# Fitting an antibody to an IstB-like protein

The target is a bacterial protein containing an IstB-like ATP-binding domain, and this sequence may be only part of it. The site spans helices and loops, mixing small hydrophobic patches with acidic side chains.

Target sequence: MKKLDRINELVDELNELKLGCMAASLDALYHSETFDELDAVSLLEQVIGPEYQNKTSQRFQNRLKRAHLSGSSK

Starting antibody Fv: VH: QVQLQQPGAELVRPGASVKLSCKASGYTFTFFYINWFKQRPDQGLEWIGRINTFNGKTHYNQKFKDKAILTVDRSSSTAYMQLSSLTSEDSAVYYCTRIGVDYSTLKMMSYWGQGTSVTVSS VL: DVVMTQTPLSLPVSLGDQASISCRSSQTSVDDDGNDLLHWYLQKPGQSPKLLIYKASYRASGVPDRFSGSGSGTDFTLKISRVEAEDLGVYFCSQTDKGDRTFGGGTKLEIK

In silico complex, binder last:
């Protein structure tokens, strides 16, 4: 099995788990000239970082919506 | 907005050293390597090396291992390249770059500083 | 040391022409799947270099299909099927070997 096939399986699994930012980031990193230059931790940071930012940003926006709705109901 | 700020020019004497700066902003500095390139009109583009901005580990082009020293200051999000024992062959534009996933588009993006023109003259 | 040789150094063309640029490396370099670690960049006037082709034949994201790469081992070719004004600039080939990057001298694509 080629490394490309293993990466594609990971991308599919990440999408199945609703980790779409991780899936897109992994795919982008693999399809570049820099993939083999990254150490494992740096690779994980670049794959996980966009997903973490997205999900924590979504939590913050959800808190703002609840606060706005509470203020509106006064 | 990802930005890499470099000083525009450095005028230096043969035999001296110079330390070039690359100030990063608009992203998490420690998540991305910084690469350095040398560009001369008659010699094309040369990769000098790269540095892991979290732990300071470097990987040099063998041609530059005795010429360049890459460092980072994580607290100021600044990468540095020191060039030593300068000769006319070192007169060039030097770029710092950040290549990696752009968090907003999820695509590979390369961000380049504007370059520092180093002129070595007597 | 790896030596990368590009030909021609200058390639004058008319818009709509086919262009072909050659790159020869002094050694082979392949990844775990056997793909050649040979890449092509375009530096447009006043801009930084941008990746066009990675691993000999794969187009980078957003690169039009008029760009194609071919070759293996030590001999590689970049072709542009119909040159447009936005394609003008300097083309570099590059080889990655154990994390080291080596660039060719460049080929300037310019209007005839």
């Amino acid at each position: 099995m080629k490394k490309l096939d293993r990466i594609n399986e990971l991308v599919d699994e990440l999408n199945e788990l609703k980790l779409g930012c991780m899936a897109a980031s992994l795919d982008a990193l693999y399809h570049s000239e820099t993939f083999d230059e990254l150490d494992a931790v740096s690779l994980l940071e670049q794959v996980i970082g966009p997903e973490y930012q997205n999900k924590t940003s979504q939590r913050f926006q959800n808190r703002l919506k609840r606060a706005h709705l509470s203020g509106s109901s006064k | 907005q990802v930005q890499l700020q470099q000083p525009g020019a450095e005028l230096v004497r043969p035999g001296a050293s110079v330390k070039l700066s690359c100030k990063a902003s608009g992203y998490t500095f420690t998540f991305f390597y910084i690469n350095w390139f040398k560009q001369r009109p008659d010699q094309g583009l040369e990769w000098i090396g790269r540095i892991n901005t979290f732990n300071g580990k470097t990987h040099y082009n063998q041609k530059f291992k005795d010429k360049a020293i890459l460092t980072v200051d994580r607290s100021s999000s600044t990468a540095y390249m020191q060039l030593s024992s300068l000769t006319s062959e070192d007169s060039a534009v030097y770029y710092c770059t950040r290549i990696g996933v752009d968090y907003s588009t999820l695509k590979m993006m390369s961000y380049w500083g504007q370059g520092t023109s180093v002129t070595v003259s007597s | 040391d790896v030596v990368m040789t590009q030909t021609p150094l200058s390639l004058p063309v008319s818009l709509g022409d086919q262009a072909s640029i050659s790159c020869r490396s002094s050694q082979t370099s392949v990844d775990d799947d056997g793909n050649d670690l040979l890449h092509w960049y375009l530096q447009k006037p006043g801009q930084s270099p941008k990746l066009l082709i990675y691993k000999a034949s794969y187009r980078a994201s957003g690169v039009p299909d008029r760009f194609s790469g071919s070759g293996s081992g030590t001999d590689f070719t970049l072709k542009i099927s119909r040159v447009e004004a936005e394609d003008l600039g300097v083309y570099f080939c590059s080889q990655t070997d154990k994390g080291d990057r080596t660039f060719g001298g460049g080929t300037k694509l310019e209007i005839k």

H: and L: mark the antibody's heavy and light chains, each numbered sequentially, and unprefixed residues belong to the target. Every structure and outcome here is computed, with no experimental check. Each step is compared with the working design, the best so far.

## 1. H:Leu106Ser and L:Asp33Phe

H:Leu106 rests on Cys21, Ala24 and Pro50, while L:Asp33 lies against Lys2 and Lys3 and hydrogen-bonds to the backbone of Lys3 and Leu4. What happens to predicted binding in this variant?

It drops sharply, leaving no reliable pose. Removing a hydrophobic contact and backbone hydrogen bonds together probably costs two anchors.

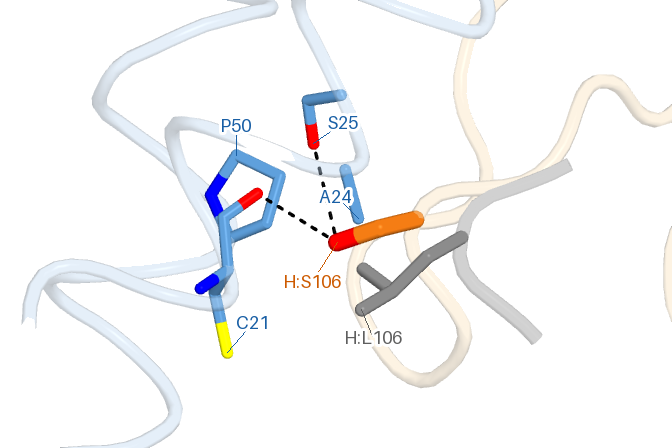
H:Leu106Ser near Cys21, Ala24 and Pro50, with the old side chain gray, the new one orange and target residues blue. Each close-up shows one of several predicted models, with close polar atoms joined by dashes; the text goes by what most predictions agree on, which may be fewer bonds.

## 2. H:Ile99Phe and H:Ser110Tyr

H:Ile99 touches Thr34, and H:Ser110 has no stable contact. What happens if we go with two aromatics?

Predicted binding improves, and both mutations enter the working design. H:Phe99 keeps Thr34, H:Tyr110 reaches Glu33, and H:Met108 adds contact with Thr34. The rings plausibly fill spare room beside this target loop.

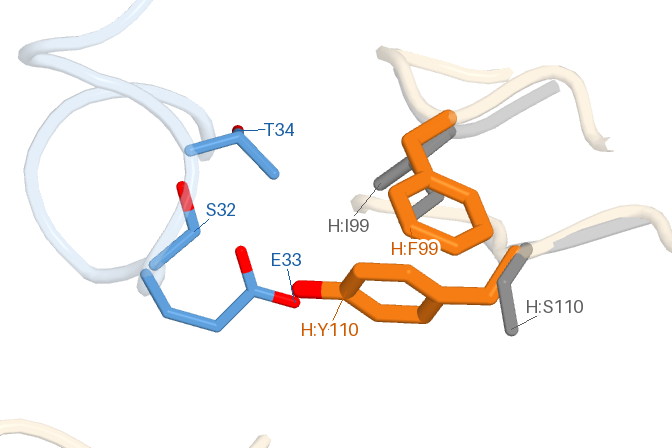
H:Ile99Phe and H:Ser110Tyr beside Ser32, Glu33 and Thr34.

## 3. H:Leu106Arg and L:Leu37Ile

H:Leu106 covers Cys21, Ala24 and Pro50, and L:Leu37 grazes Asp36. Would these mutations tighten or loosen the grip?

Loosen it, the prediction says. H:Arg106 loses Pro50, while L:Ile37 still grazes Asp36. A charge probably suits the nonpolar patch poorly, and a new salt bridge from L:Lys55 to Asp36 does not compensate.

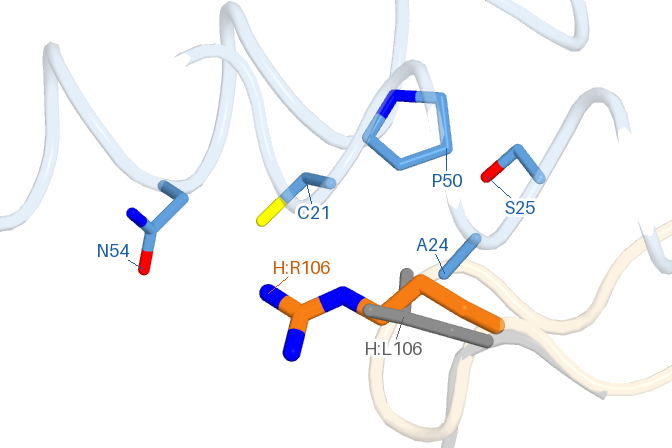
H:Leu106Arg near Cys21, Ala24 and Pro50.

## 4. H:Leu106Gly and H:Met108Ala

Next to H:Leu106's patch, H:Met108 spans Ala28, Leu29, Ser32 and Thr34. Does shrinking both weaken or strengthen binding?

It greatly weakens predicted binding. H:Gly106 only brushes Ala24, and H:Ala108 keeps just Ala28. CDR-H3 likely buries too little of this helical face.

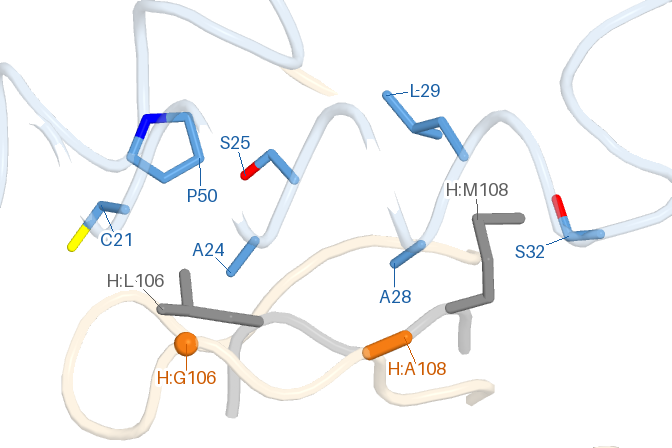
H:Met108Ala and H:Leu106Gly facing Ala24, Ala28, Leu29 and Pro50.

## 5. H:Arg50Gln and L:Arg101Lys

H:Arg50 lies against Glu37, and L:Arg101 forms salt bridges with Glu33 and Glu37. Would this pair be expected to raise or lower binding?

Lower it, most likely. H:Gln50 hardly reaches Glu37, and L:Lys101 bridges only Glu37. Less positive charge around the glutamates may be responsible.

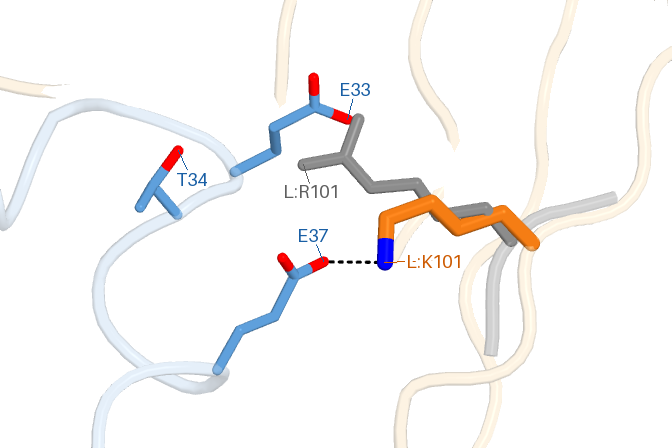
L:Arg101Lys beside Glu33 and Glu37.

## 6. H:Tyr33Asp, L:His39Val and L:Arg101Glu

H:Tyr33 touches Leu38 and Ser42 and hydrogen-bonds to Asp39. L:His39 meets Glu33, and L:Arg101 bridges both glutamates. What happens to binding here?

It is predicted to plunge, with no dependable pose. Two new carboxylates facing an acidic surface probably repel it.

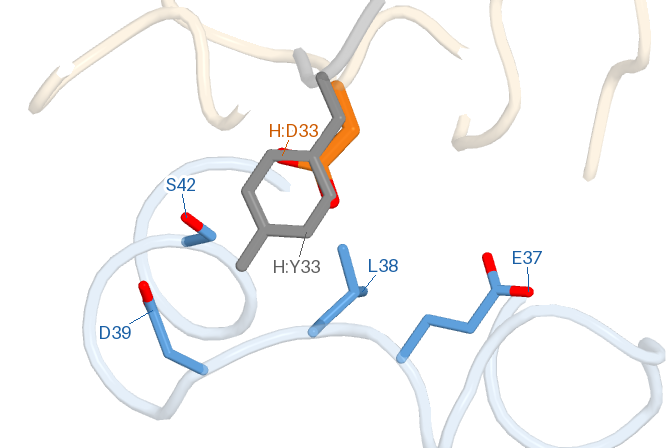
H:Tyr33Asp near Glu37, Leu38, Asp39 and Ser42, with the variant overlaid on the earlier pose.

## 7. H:Asn52Ser, H:Gly100Leu and L:Asp31Asn

H:Asn52 hydrogen-bonds to Asp39, H:Gly100 skims Gln46, and L:Asp31 skims Asp36. What happens if we change all three?

Predicted binding gets weaker. L:Asn31 hydrogen-bonds to Asp36, but neither new heavy-chain residue holds a contact. The pose shifts, pulling H:Phe31 off Glu45 and H:Phe32 off Gln46, perhaps to accommodate leucine's bulk.

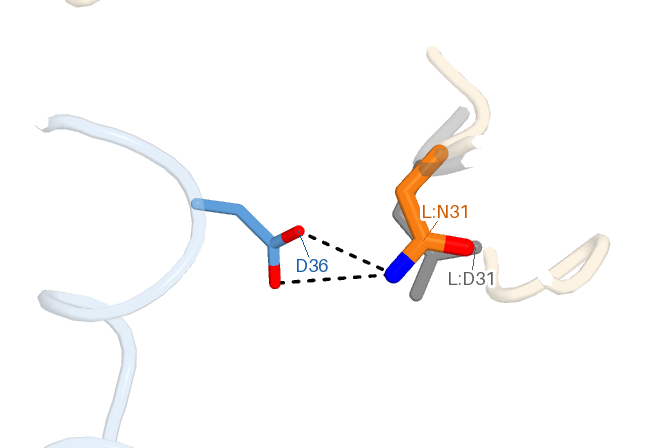
L:Asp31Asn beside Asp36, with the old binder overlaid on the new pose.

## 8. H:Tyr110Leu and L:Asp31Thr

H:Tyr110 leans on Glu33, and L:Asp31 sits at the edge of Asp36. Would these swaps tighten or loosen the grip?

Loosen it badly, by prediction, and no convincing pose emerges. The lost ring may matter, though these modest contacts hardly explain so large a fall.

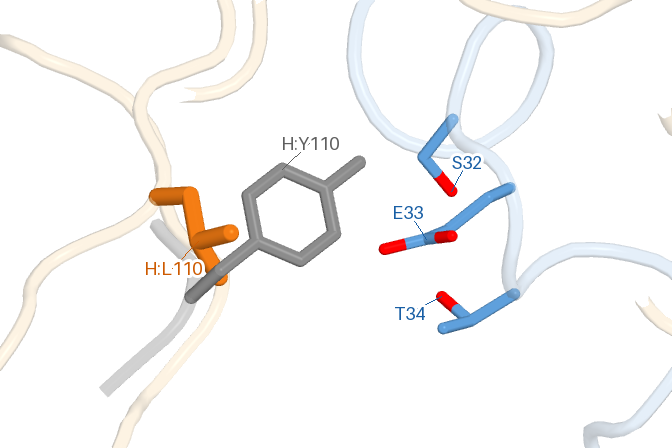
H:Tyr110Leu near Ser32, Glu33 and Thr34.

## 9. H:Phe99Leu, L:Asp33Gly and L:Arg101Phe

H:Phe99 touches Thr34, L:Asp33 holds Lys2 through Leu4 and now Tyr30, and L:Arg101 bridges the glutamates. Does this trio weaken or strengthen binding?

It severely weakens modelled binding, and the pose becomes uncertain. Glycine and phenylalanine cannot supply the old side chains' hydrogen bonds and salt bridges, a likely cause.

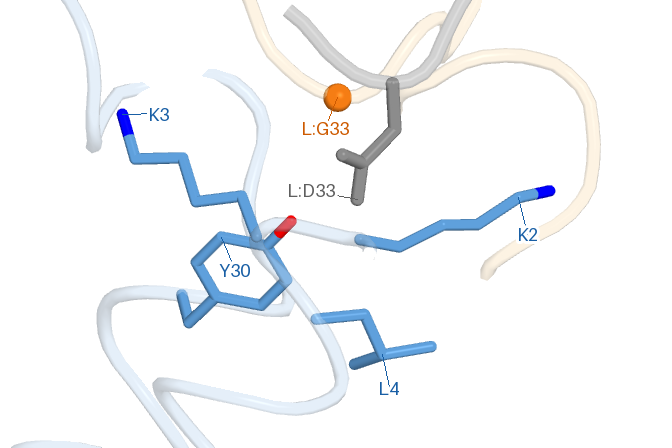
L:Asp33Gly near Lys2, Lys3, Leu4 and Tyr30, with the variant overlaid on the earlier pose.

## 10. H:Arg50Lys and H:Tyr103Glu

H:Arg50 meets Glu37, while H:Tyr103 lies across Gly49, Pro50 and Gln53. Should we expect higher or lower binding?

Lower, most likely. H:Lys50 hydrogen-bonds to Glu37's backbone, but H:Glu103 only grazes Pro50. Glycine and proline offer a shallow surface that probably suits a ring better than a carboxylate.

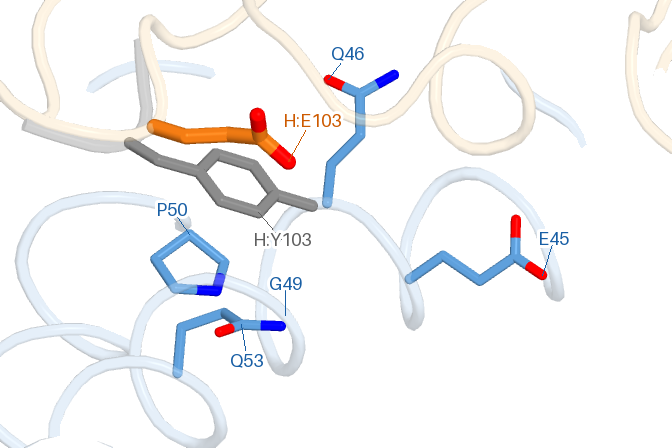
H:Tyr103Glu near Gly49, Pro50 and Gln53.

## 11. H:Phe32Asn and H:Arg50Asp

H:Phe32 rests on Gln46, and H:Arg50 on Glu37. What happens to binding in this variant?

It likely goes far down, with no trustworthy pose. Aspartate may repel Glu37 just as the ring covering Gln46 disappears.

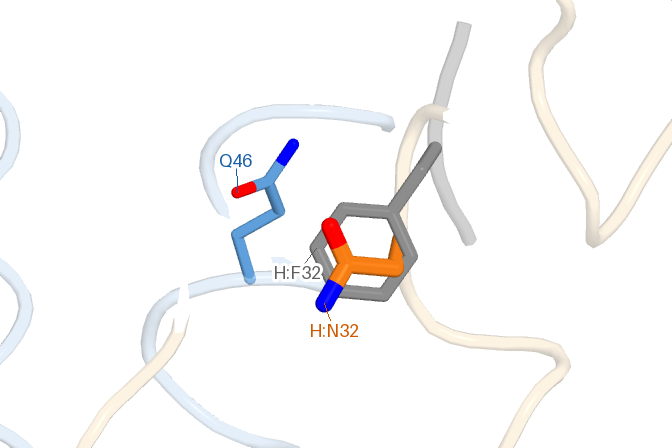
H:Phe32Asn beside Gln46.

## 12. H:Phe31Trp and L:Arg101Lys

H:Phe31 touches Glu45 and makes a backbone hydrogen bond to Gln46, while L:Arg101 pairs with both glutamates. What if we go with tryptophan and lysine?

Binding is predicted to weaken. L:Lys101 keeps both bridges this time, but H:Trp31 trades the old contacts for Gly49. The larger ring may fit less well, though lysine could contribute too.

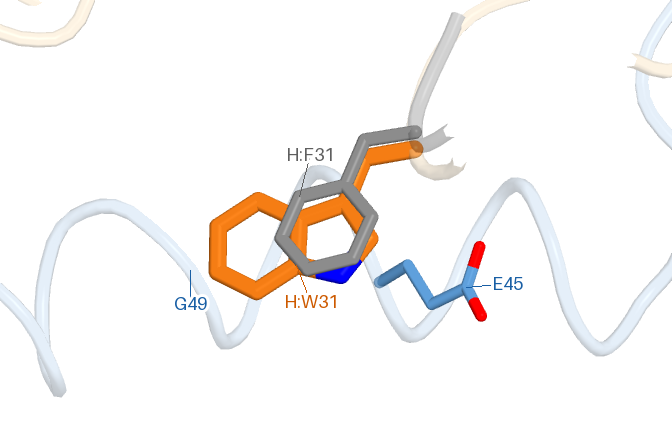
H:Phe31Trp near Glu45 and Gly49.

## 13. H:Tyr103Thr and L:Asp33Glu

H:Tyr103 covers Gly49, Pro50 and Gln53, and L:Asp33 hydrogen-bonds to Lys3, Leu4 and Tyr30. Would this pair tighten or loosen the predicted grip?

Loosen it. H:Thr103 retains only Pro50, and L:Glu33 only Lys3. Threonine seems too small, and glutamate too long for aspartate's hydrogen-bond geometry.

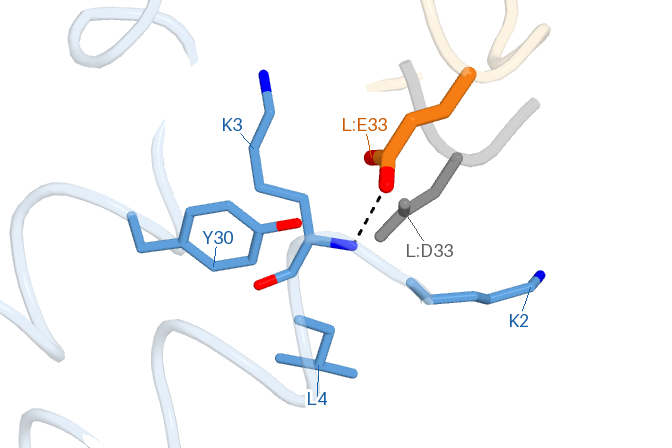
L:Asp33Glu near Lys2, Lys3, Leu4 and Tyr30.

## 14. L:Asp32Glu and L:Thr96Ser

L:Asp32 forms a salt bridge with Lys3, and L:Thr96 brushes Glu37. Do these mutations weaken or strengthen binding?

They strengthen predicted binding, and both join the working design. L:Glu32 keeps the bridge, while L:Ser96 has no lasting contact. H:Tyr33 gains Glu37 and a hydrogen bond to Ser42, although it and H:Asn52 each lose one to Asp39. The contacts offer no clear explanation.

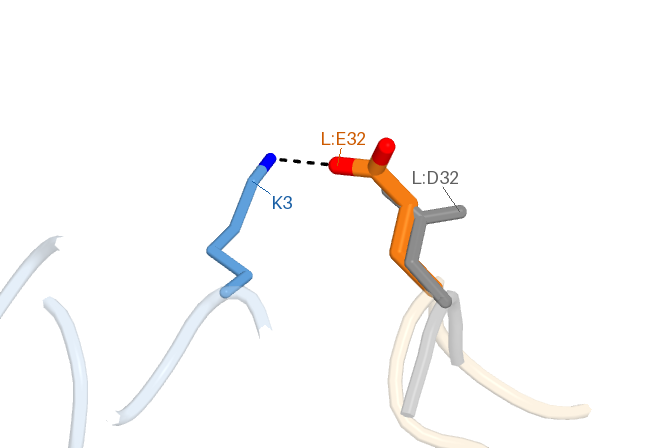
L:Asp32Glu beside Lys3.

## 15. H:Met108Val, L:Asn35Tyr and L:Ala60Asp

H:Met108 now touches Ser32 and Thr34, L:Asn35 skims Tyr30, and L:Ala60 makes no regular contact. Would these be expected to raise or lower binding?

Raise it, most likely, so all three carry forward. H:Val108 sits on Ala28, Leu29 and Ser32, L:Tyr35 grazes Lys2 and Leu4, and L:Asp60 stays clear. Compact valine may fit the helix better. Backbone hydrogen bonds to Gln46 and Asp36 also appear, and repulsion between L:Asp31 and Asp36 eases, so credit cannot be assigned.

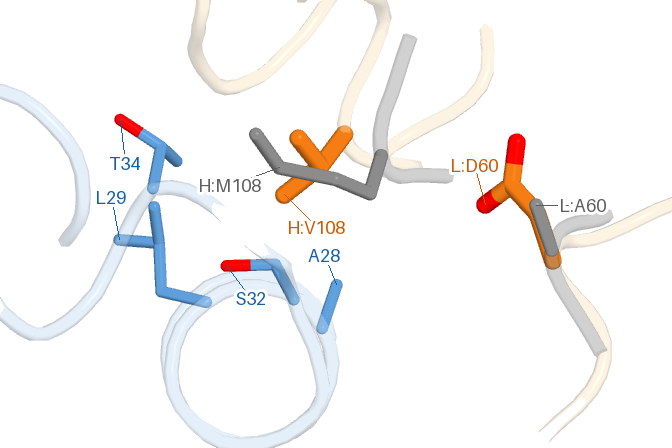
H:Met108Val and L:Ala60Asp, shown with Ala28, Leu29, Ser32 and Thr34.

## 16. H:Arg50Gly, H:Asn52Phe and H:Leu106Pro

H:Arg50 bridges to Glu37, H:Asn52 brushes Asp39 and Ser42, and H:Leu106 holds its nonpolar patch. What happens to binding with these three?

It likely falls steeply, and no credible pose remains. The salt bridge is removed, and proline may distort CDR-H3.

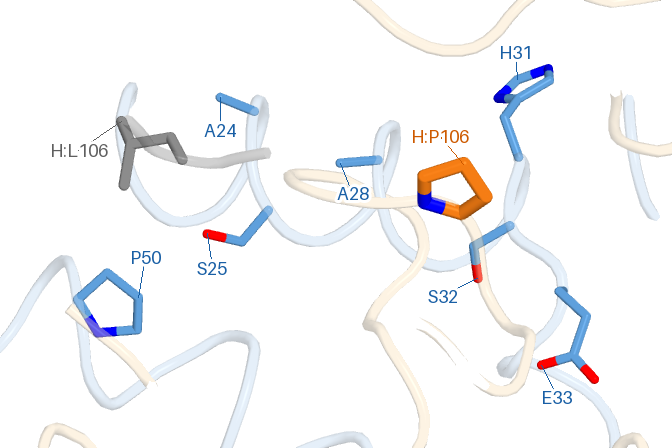
H:Leu106Pro near Ala24, Ala28 and Pro50, with the variant overlaid on the earlier pose.

## 17. H:Asn52Gly, H:Tyr103Ile and L:Tyr35Arg

H:Asn52 skims Asp39 and Ser42, H:Tyr103 covers Gly49, Pro50 and Gln53, and L:Tyr35 grazes Lys2 and Leu4. What happens if we replace them?

Predicted binding gets much weaker, without a reliable pose. Isoleucine lacks the flat ring, and arginine may repel Lys2.

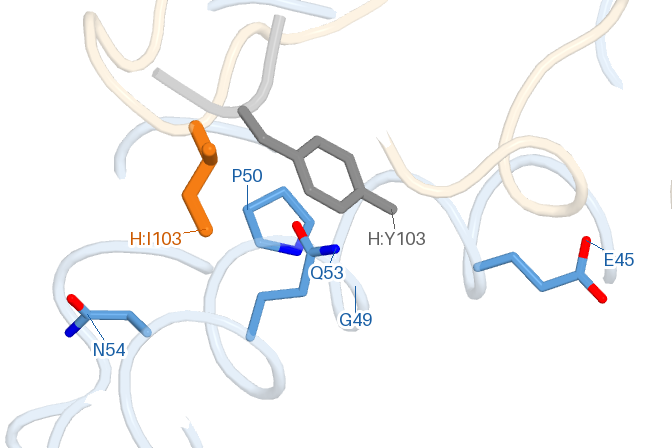
H:Tyr103Ile near Gly49, Pro50 and Gln53.

## What this target wants

The best design combines the mutations from steps 2, 14 and 15, and is predicted to bind far better than the start.

Its sequence: VH: QVQLQQPGAELVRPGASVKLSCKASGYTFTFFYINWFKQRPDQGLEWIGRINTFNGKTHYNQKFKDKAILTVDRSSSTAYMQLSSLTSEDSAVYYCTRFGVDYSTLKVMYYWGQGTSVTVSS VL: DVVMTQTPLSLPVSLGDQASISCRSSQTSVDEDGYDLLHWYLQKPGQSPKLLIYKASYRDSGVPDRFSGSGSGTDFTLKISRVEAEDLGVYFCSQSDKGDRTFGGGTKLEIK

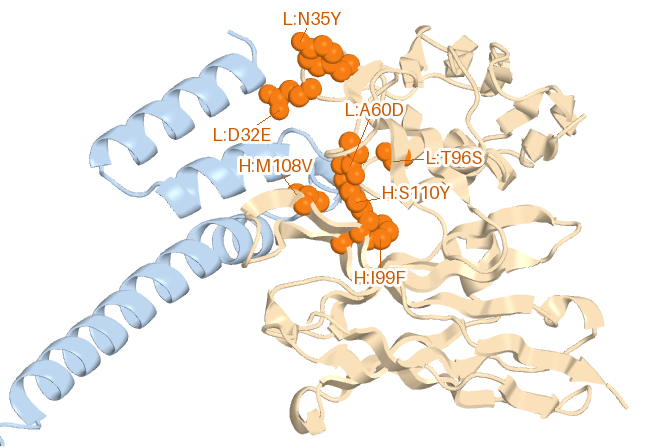
The final complex, with the target pale blue, the binder pale orange and the changed side chains as orange spheres.

Because mutations always came in groups, single-position preferences are inferences. On the helices, the predictions favor hydrophobic cover: H:Leu106 on Cys21, Ala24 and Pro50, H:Val108 on Ala28 and Leu29, H:Tyr103 across Gly49 to Gln53, and H:Phe31 and H:Phe32 on Glu45 and Gln46.

Along the acidic stretch, they favor H:Arg50 facing Glu37 and L:Arg101 bridging Glu33 and Glu37, flanked by the rings of H:Tyr33, H:Phe99 and H:Tyr110. Negative charge belongs near the target's N-terminus, with L:Glu32 pairing with Lys3 and the short L:Asp33 accepting backbone hydrogen bonds.

They disfavor acids facing Glu33, Glu37 or Asp39, small or charged replacements for H:Leu106, and giving up the ring of H:Tyr103.